Client: What chemical problem does this site pose? The target is the large polyvalent protein-associated domain-containing protein from Coriobacteriia.

Its sequence is: MRHFFMEIDGMTVTYGDIVKGRLCDTVPYYVERDDGEGDFDFAQGSLPTCTPAKSKGFAESELWDIESFMRDNMHNIYDQIRGEGAWA

The starting antibody Fv is: VH: EVQLVQSGAEVKKPGESLKISCKGSGYTFTNYLIGWVRQMPGKGLEWMGYIVPKTSSTRYSEKFKVQVTISADKSISTAYLQWSSLKASDTAMYYCARQGGGYYSIGFLAVWGQGTLVTVSS VL: DIVMTQTPLSLSVTPGQPASISCRSSQSLVFAGEDSDLHWYLQKPGQSPQLLIYEVSNRASGVPDRFSGSGSGTDFTLKISRVEAEDVGVYYCMQSKPFRYTFGQGTKVEIK

Computed backbone of the complex, before any changes:
Amino acid sequence: MRHFFMEIDGMTVTYGDIVKGRLCDTVPYYVERDDGEGDFDFAQGSLPTCTPAKSKGFAESELWDIESFMRDNMHNIYDQIRGEGAWA
Amino acid sequence: EVQLVQSGAEVKKPGESLKISCKGSGYTFTNYLIGWVRQMPGKGLEWMGYIVPKTSSTRYSEKFKVQVTISADKSISTAYLQWSSLKASDTAMYYCARQGGGYYSIGFLAVWGQGTLVTVSS
Amino acid sequence: DIVMTQTPLSLSVTPGQPASISCRSSQSLVFAGEDSDLHWYLQKPGQSPQLLIYEVSNRASGVPDRFSGSGSGTDFTLKISRVEAEDVGVYYCMQSKPFRYTFGQGTKVEIK
Repeated sequence: MRHFFMEIDGMTVTYGDIVKGRLCDTVPYYVERDDGEGDFDFAQGSLPTCTPAKSKGFAESELWDIESFMRDNMHNIYDQIRGEGAWA
Repeated sequence: EVQLVQSGAEVKKPGESLKISCKGSGYTFTNYLIGWVRQMPGKGLEWMGYIVPKTSSTRYSEKFKVQVTISADKSISTAYLQWSSLKASDTAMYYCARQGGGYYSIGFLAVWGQGTLVTVSS
Repeated sequence: DIVMTQTPLSLSVTPGQPASISCRSSQSLVFAGEDSDLHWYLQKPGQSPQLLIYEVSNRASGVPDRFSGSGSGTDFTLKISRVEAEDVGVYYCMQSKPFRYTFGQGTKVEIK
């Protein structure tokens, strides 16, 4: 199930349910943007790593910005998962 | 119980403005997205857009983004759909729906209002 | 936009018989390696739509187990193992990929 986090610069940021791991839990994240042609650009990765693992349509500099955004907002996403809405 | 209660039926003329409402109860209004769906007479369902009530952030389907305005007043747990200038082709049933089954879930429309019939005729 | 095509558009079914409705998308609905963006709704005569199946195969609260959903990629199916009189109405599939939701055109189910 995907959960809404934030919309910024035409990008929609969502996250999935916690994935239990042997060493640590992870949370998948997703970034989507309308490409203007009836499809979308996307990037996806996991918290806490944050580095996008898959993408389509985002430039390298945009993927770096997405990673930085996810690092800056990881705490807010974990708070939302715990039911403590920390919206900016 | 979770409920979405919409404002009553409207009969309007072309060129008039209109604002219809959708009041949520039985849940924390700001924790869930509200979407709007159009059903033209004898036709299927069309998704129009949504609002995030906590932030007032909106998204529209491309077809509707210059046609309507979606808004909310979180102090009274109410979402709105608004036209500045109605056309005869706006004659339809309009539903509000709460997205998802959990906190800020997206992807499906879990709870539906009863609908508001809008009739636009000369 | 992703076009959702339902077949058949109309079904006439004898009570107690099975029914099957197909929904096909113009693009793959696989996202992040998963098929989760396909849902089914029932609109009974004179009523609002109601959620029937979410995320391909999960029954909504109160939905009988004679309803099941399956599929992946571009092809999805709703099955009713034994149609009852209360199941009449129009069934819609909906894709929910990146906030540009689209519905199928609907399948009307009637009792013979």

Consultant: The target's strands mix aromatic rings with acidic and basic side chains, so a binder has to cover hydrophobic surface while giving nearby charges and backbone groups suitable partners. All structures and binding effects here are computed, and none is measured. Numbering runs sequentially along each chain and follows no antibody scheme. Each trial is compared with the baseline, the best design so far.

Client: Is the variant with heavy-chain Tyr104 to Asn and Ser105 to Ile a poorer binder than the start?

Consultant: Yes, it is predicted to be poorer. Heavy-chain Tyr104 pairs its backbone with target Phe4 and lies against target Phe4, Gln80 and Trp87, while heavy-chain Ser105 touches target Met1. The variant cannot be placed reliably, so its contacts are unknown, and neither substitution can be singled out.

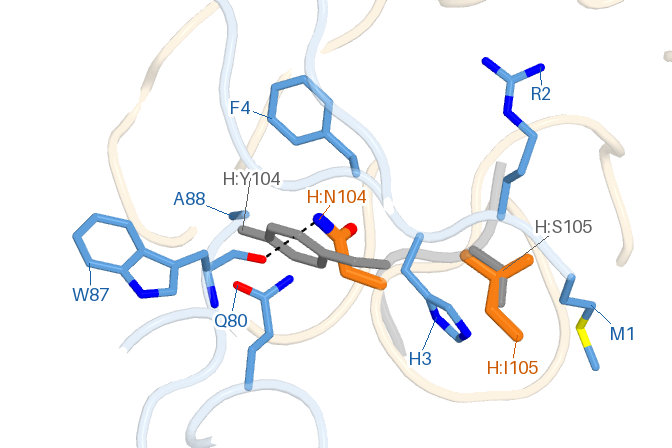
Heavy-chain Tyr104 to Asn and Ser105 to Ile near target Met1, Phe4, Gln80 and Trp87, with old side chains gray, new ones orange and target residues blue. Here and below, any dashes link polar atoms that lie close in one sampled model; the discussion ignores those that don't recur across predictions.

Client: Do light-chain Lys97 to Met and Pro98 to Gln make a stronger binder?

Consultant: Yes, stronger in the prediction, and both enter the baseline. Light-chain position 97 trades contact with target Phe40 for a backbone hydrogen bond to target Arg2. Light-chain position 98 stays against target Phe40 but leaves Glu32, and heavy-chain Arg59 moves a salt bridge from target Glu7 to that glutamate. Better charge pairing may contribute, though the substitutions' effects cannot be separated.

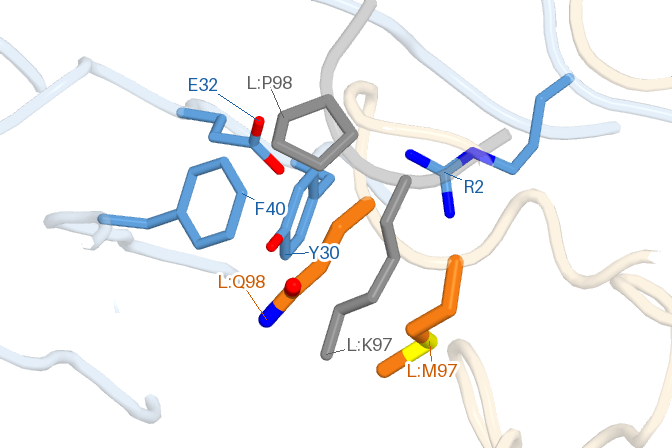
Light-chain Lys97 to Met and Pro98 to Gln, with target Arg2, Tyr30, Glu32 and Phe40.

Client: How would heavy-chain Phe108 to Gly with light-chain Met97 to Leu change the interaction?

Consultant: They would be expected to weaken it. Light-chain Leu97 keeps the backbone bond to target Arg2, but glycine loses the phenylalanine's contact with target Met1. Uncovering that methionine is a plausible cost, although heavy-chain Arg59 also changes partners and the leucine may play a part.

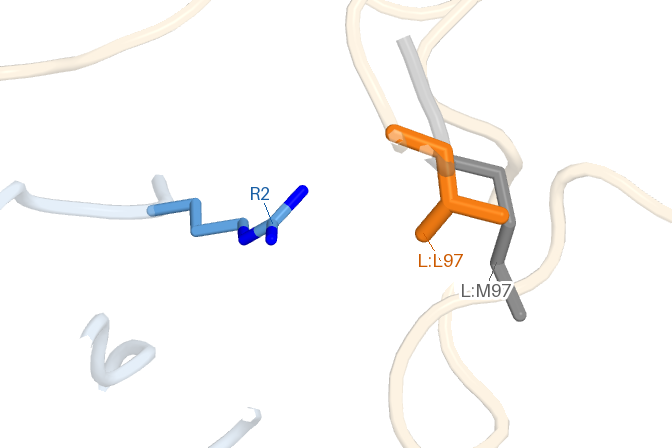
Light-chain Met97 to Leu beside target Arg2.

Client: How do heavy-chain Asn31 to Arg and Gly101 to Ala alter the interaction?

Consultant: The predicted interaction is greatly diminished. Neither original residue holds a steady contact with the target, and the variant's placement is uncertain, so the contacts do not explain this loss.

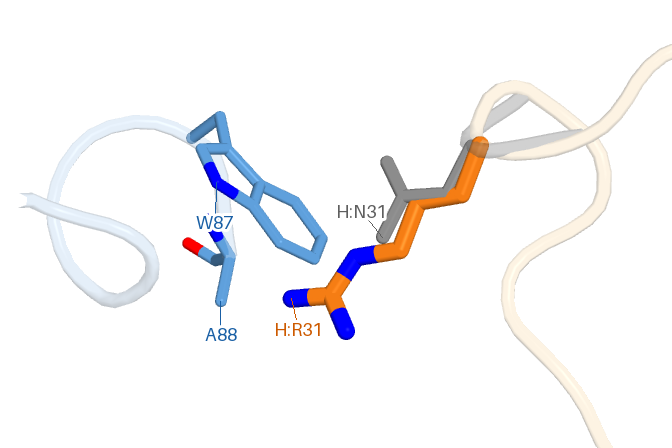
Heavy-chain Asn31 to Arg, laid onto the baseline pose near target Trp87 and Ala88.

Client: Suppose I say heavy-chain Ser105 to Arg would impair recognition. True?

Consultant: True, recognition is predicted to suffer. Arginine keeps serine's contact with target Met1 and reaches target His3 too. However, heavy-chain Tyr103 loses its backbone bond to that histidine, and light-chain Arg100 loses its salt bridge to target Asp34. A positive charge may sit poorly so close to the target's amino terminus.

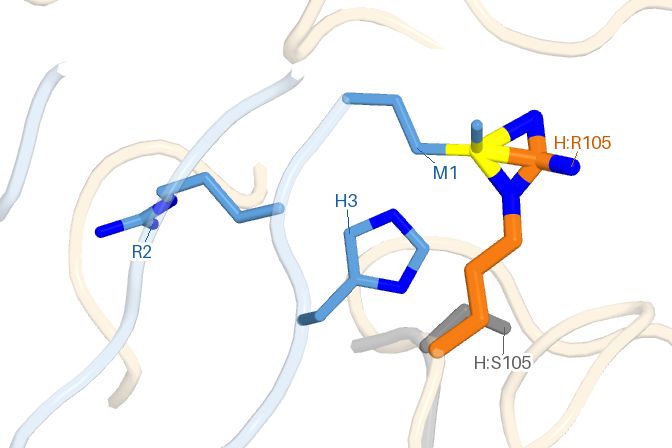
Heavy-chain Ser105 to Arg, with target Met1, Arg2 and His3.

Client: Is the heavy-chain Tyr104 to Gly variant a poorer binder than the baseline?

Consultant: Yes, poorer as modelled. The backbone hydrogen bond with target Phe4 survives, since it needs no side chain, but the packing against that residue disappears. This suggests that the tyrosine ring contributes in this version of the loop.

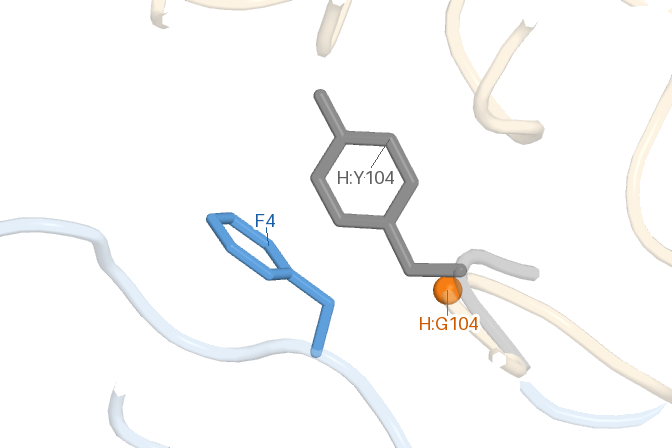
Heavy-chain Tyr104 to Gly beside target Phe4.

Client: Do light-chain Phe99 to Tyr and Arg100 to Tyr give a stronger binder?

Consultant: No, predicted binding is far weaker. In the baseline, light-chain Phe99 rests on target Thr12, Thr14 and Glu32, while light-chain Arg100 pairs with target Asp34 and bonds to the backbone of target Gly38. No dependable arrangement emerges for the variant. Losing the charge or crowding in a hydroxyl could each be costly.

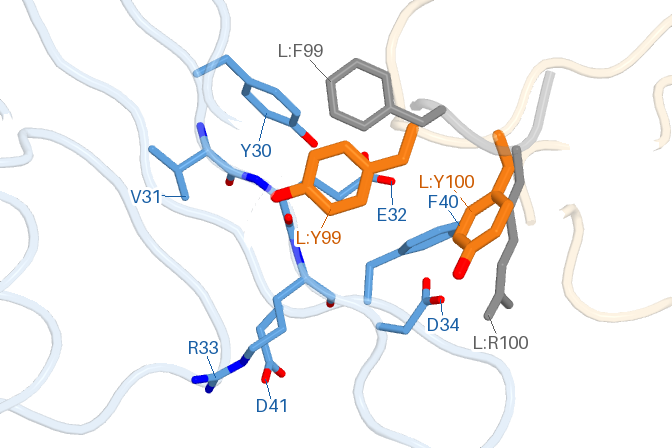
Light-chain Phe99 to Tyr and Arg100 to Tyr, laid onto the baseline pose near target Tyr30, Glu32, Asp34 and Phe40.

Client: What would heavy-chain Arg59 to Glu with light-chain Glu55 to Phe do to the interaction?

Consultant: They are predicted to weaken it sharply. Heavy-chain Arg59 forms salt bridges with target Glu32 and Asp34, and light-chain Glu55 hydrogen-bonds to the backbone of target Met1. The new contacts are uncertain, but glutamate would probably repel that acidic patch, and a phenylalanine side chain cannot make the same hydrogen bond.

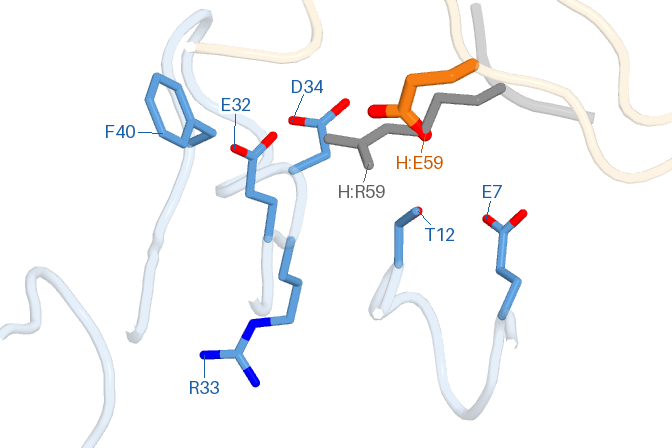
Heavy-chain Arg59 to Glu, with target Glu7, Thr12, Glu32 and Asp34.

Client: Tell me how heavy-chain Ser105 to Arg with light-chain Glu55 to Lys alters the interaction.

Consultant: The computed interaction is greatly diminished. Both original residues touch target Met1, and the variant has no trustworthy placement. The arginine alone costs less, so the lysine appears to add harm, perhaps by putting more positive charge near the target's amino terminus.

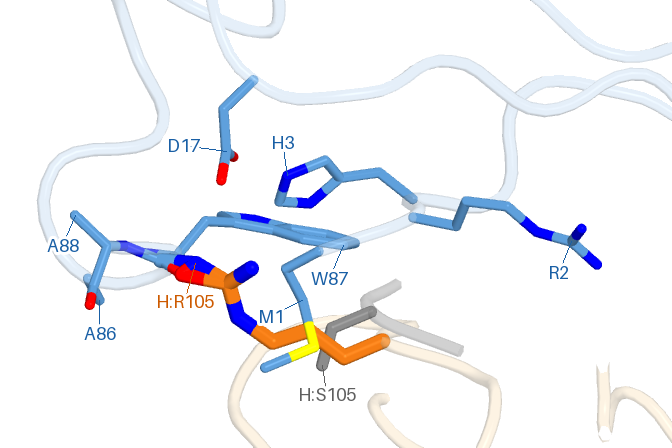
Heavy-chain Ser105 to Arg, with target residues including Met1, Arg2, His3 and Asp17.

Client: Heavy-chain Tyr103 to Pro with Tyr104 to Gly would impair recognition. True?

Consultant: Not true; predicted recognition stays about level, and the baseline stands. Proline gives up the tyrosine's contacts with target His3, Gln80 and Trp87, and glycine keeps only the backbone bond to target Phe4. Meanwhile heavy-chain Leu33 and Val52 gain contact with target Trp87. That repacking may offset the cost the glycine carries alone.

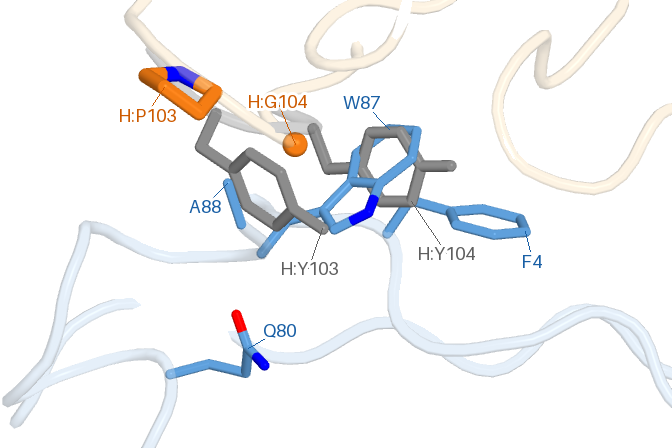
Heavy-chain Tyr103 to Pro and Tyr104 to Gly, with target Phe4, Gln80 and Trp87.

Client: Is the heavy-chain Tyr103 to Arg variant a poorer binder?

Consultant: No, it is predicted to be about equivalent, and it is not carried forward. Tyrosine lies against target Gln80 and Trp87, whereas arginine only grazes target His3 and Gly83. Heavy-chain Tyr104 picks up target Gln80, which may help the loop tolerate the change.

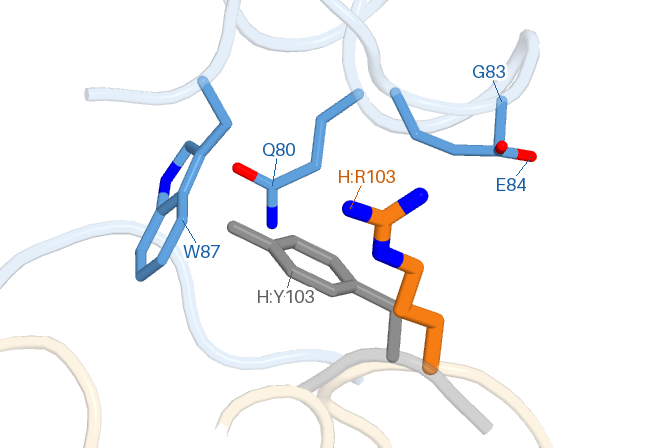
Heavy-chain Tyr103 to Arg, with target Gln80, Gly83, Glu84 and Trp87.

Client: Does heavy-chain Arg59 to Ser make a stronger binder?

Consultant: No, a weaker one is predicted. Arginine hydrogen-bonds to target Thr12 and pairs with target Glu32 and Asp34, while serine makes no lasting contact. This substitution comes alone, so it is better evidence that the acidic patch favors a long, positive side chain.

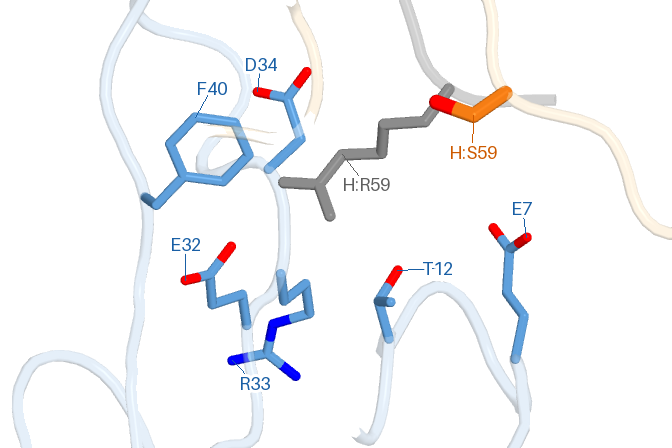
Heavy-chain Arg59 to Ser, with target Glu7, Thr12, Glu32 and Asp34.

Client: How would heavy-chain Ser105 to Met change the interaction?

Consultant: It is expected to strengthen it, and it joins the baseline. Methionine keeps the contact with target Met1 and adds target His3, although heavy-chain Tyr103 loses its backbone bond there. Arginine reaches the same residues and fares worse, so the site seems to favor length without charge.

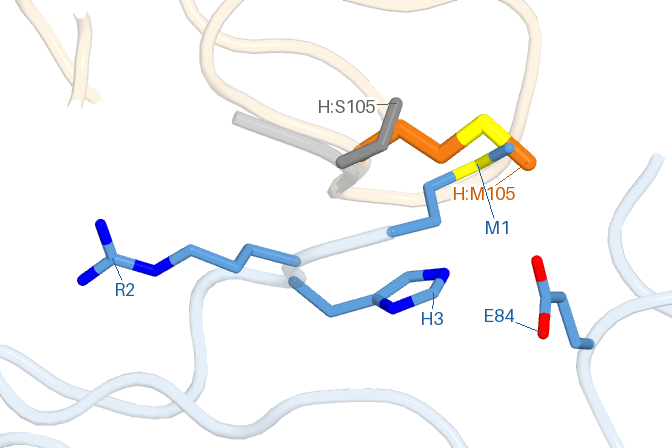
Heavy-chain Ser105 to Met, with target Met1, Arg2, His3 and Glu84.

Client: How does heavy-chain Tyr50 to Ile alter the interaction?

Consultant: The modelled interaction is diminished. Tyrosine hydrogen-bonds to target Glu7 and Thr12, while isoleucine finds no stable contact. The shorter, nonpolar side chain probably leaves those polar groups less well satisfied.

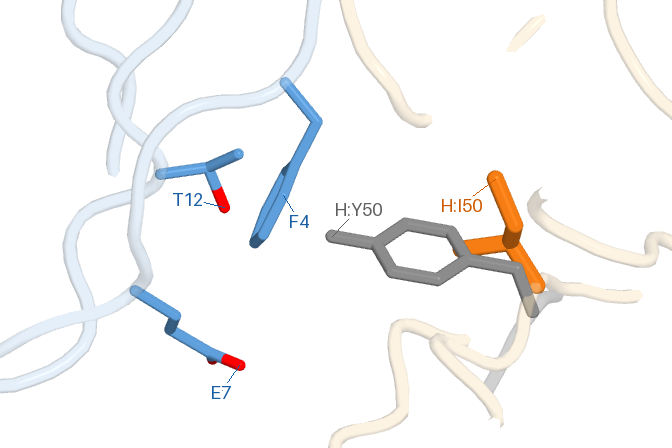
Heavy-chain Tyr50 to Ile, with target Phe4, Glu7 and Thr12.

Client: Light-chain Ser96 to Glu with Phe99 to Trp would impair recognition. True?

Consultant: True, and the predicted impairment is large. Light-chain Ser96 makes a backbone hydrogen bond to target Arg2, and light-chain Phe99 touches target Thr12 and bonds through its backbone to target Glu32. How the variant sits is unclear. Both replacements are bulkier and may crowd the loop, but neither is tested alone.

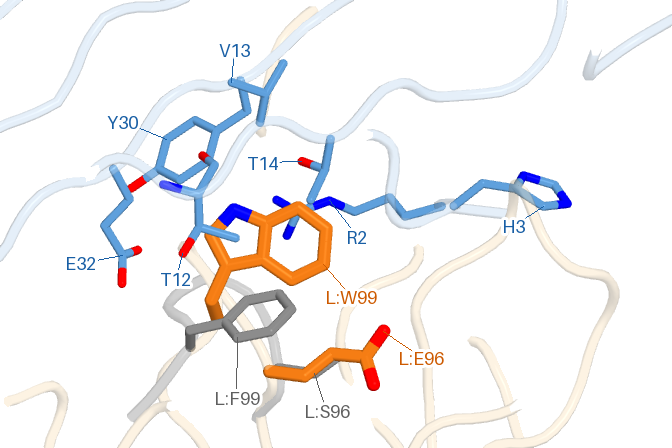
Light-chain Ser96 to Glu and Phe99 to Trp, laid onto the baseline pose near target Arg2, Thr12, Thr14 and Glu32.

Client: Is the variant with light-chain Met97 to Trp and Phe99 to Ile a poorer binder?

Consultant: No, it is predicted to be far better, and it becomes the baseline. Tryptophan keeps the backbone bond to target Arg2 and adds packing against target Tyr30, Phe40 and Phe42. Isoleucine retains the contact with target Thr12 and the bond to Glu32, and now fits against target Tyr30 and Glu32. A broad indole plausibly suits the aromatic cluster, with a compact side chain nearby, but the gain belongs to the pair.

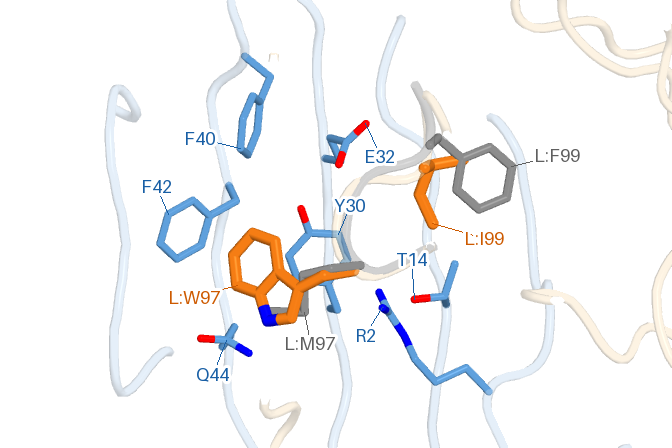
Light-chain Met97 to Trp and Phe99 to Ile, with target Arg2, Tyr30, Glu32, Phe40 and Phe42.

Client: Which design ranks highest overall?

Consultant: That one, with predicted binding far better than the start. It carries heavy-chain Ser105 to Met and light-chain Lys97 to Trp, Pro98 to Gln and Phe99 to Ile.

Its sequence is: VH: EVQLVQSGAEVKKPGESLKISCKGSGYTFTNYLIGWVRQMPGKGLEWMGYIVPKTSSTRYSEKFKVQVTISADKSISTAYLQWSSLKASDTAMYYCARQGGGYYMIGFLAVWGQGTLVTVSS VL: DIVMTQTPLSLSVTPGQPASISCRSSQSLVFAGEDSDLHWYLQKPGQSPQLLIYEVSNRASGVPDRFSGSGSGTDFTLKISRVEAEDVGVYYCMQSWQIRYTFGQGTKVEIK

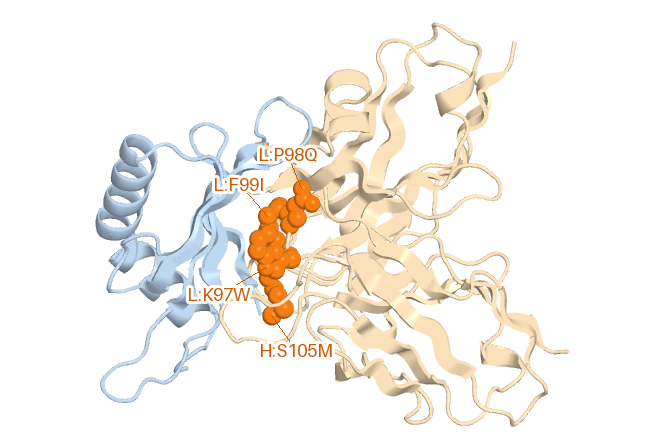
The whole final complex, with the target pale blue, the binder pale orange and side chains that differ from the start as orange spheres.

Client: So what does this target want from a binder?

Consultant: The predictions favor backbone pairing from heavy-chain Tyr104 and Ile106 to target Phe4 and Arg2, with light-chain Asp37 countering that arginine's charge. Around target Met1 they favor hydrophobic heavy-chain Met105 and Phe108, alongside light-chain Glu55. The target's acidic patch is best met by positive heavy-chain Arg59 and light-chain Arg100, plus the hydroxyl of heavy-chain Tyr50. For its aromatic cluster, they favor a large ring at light-chain 97 together with a compact hydrophobic residue at light-chain 99.

Heavy-chain 103 appears tolerant, and the value of the ring at heavy-chain 104 depends on its neighbor. The predictions argue against adding positive charge near the target's amino terminus or removing the acidic patch's partners. Enlarging light-chain 96 or 99 also looks unfavorable, though that evidence comes only from paired substitutions.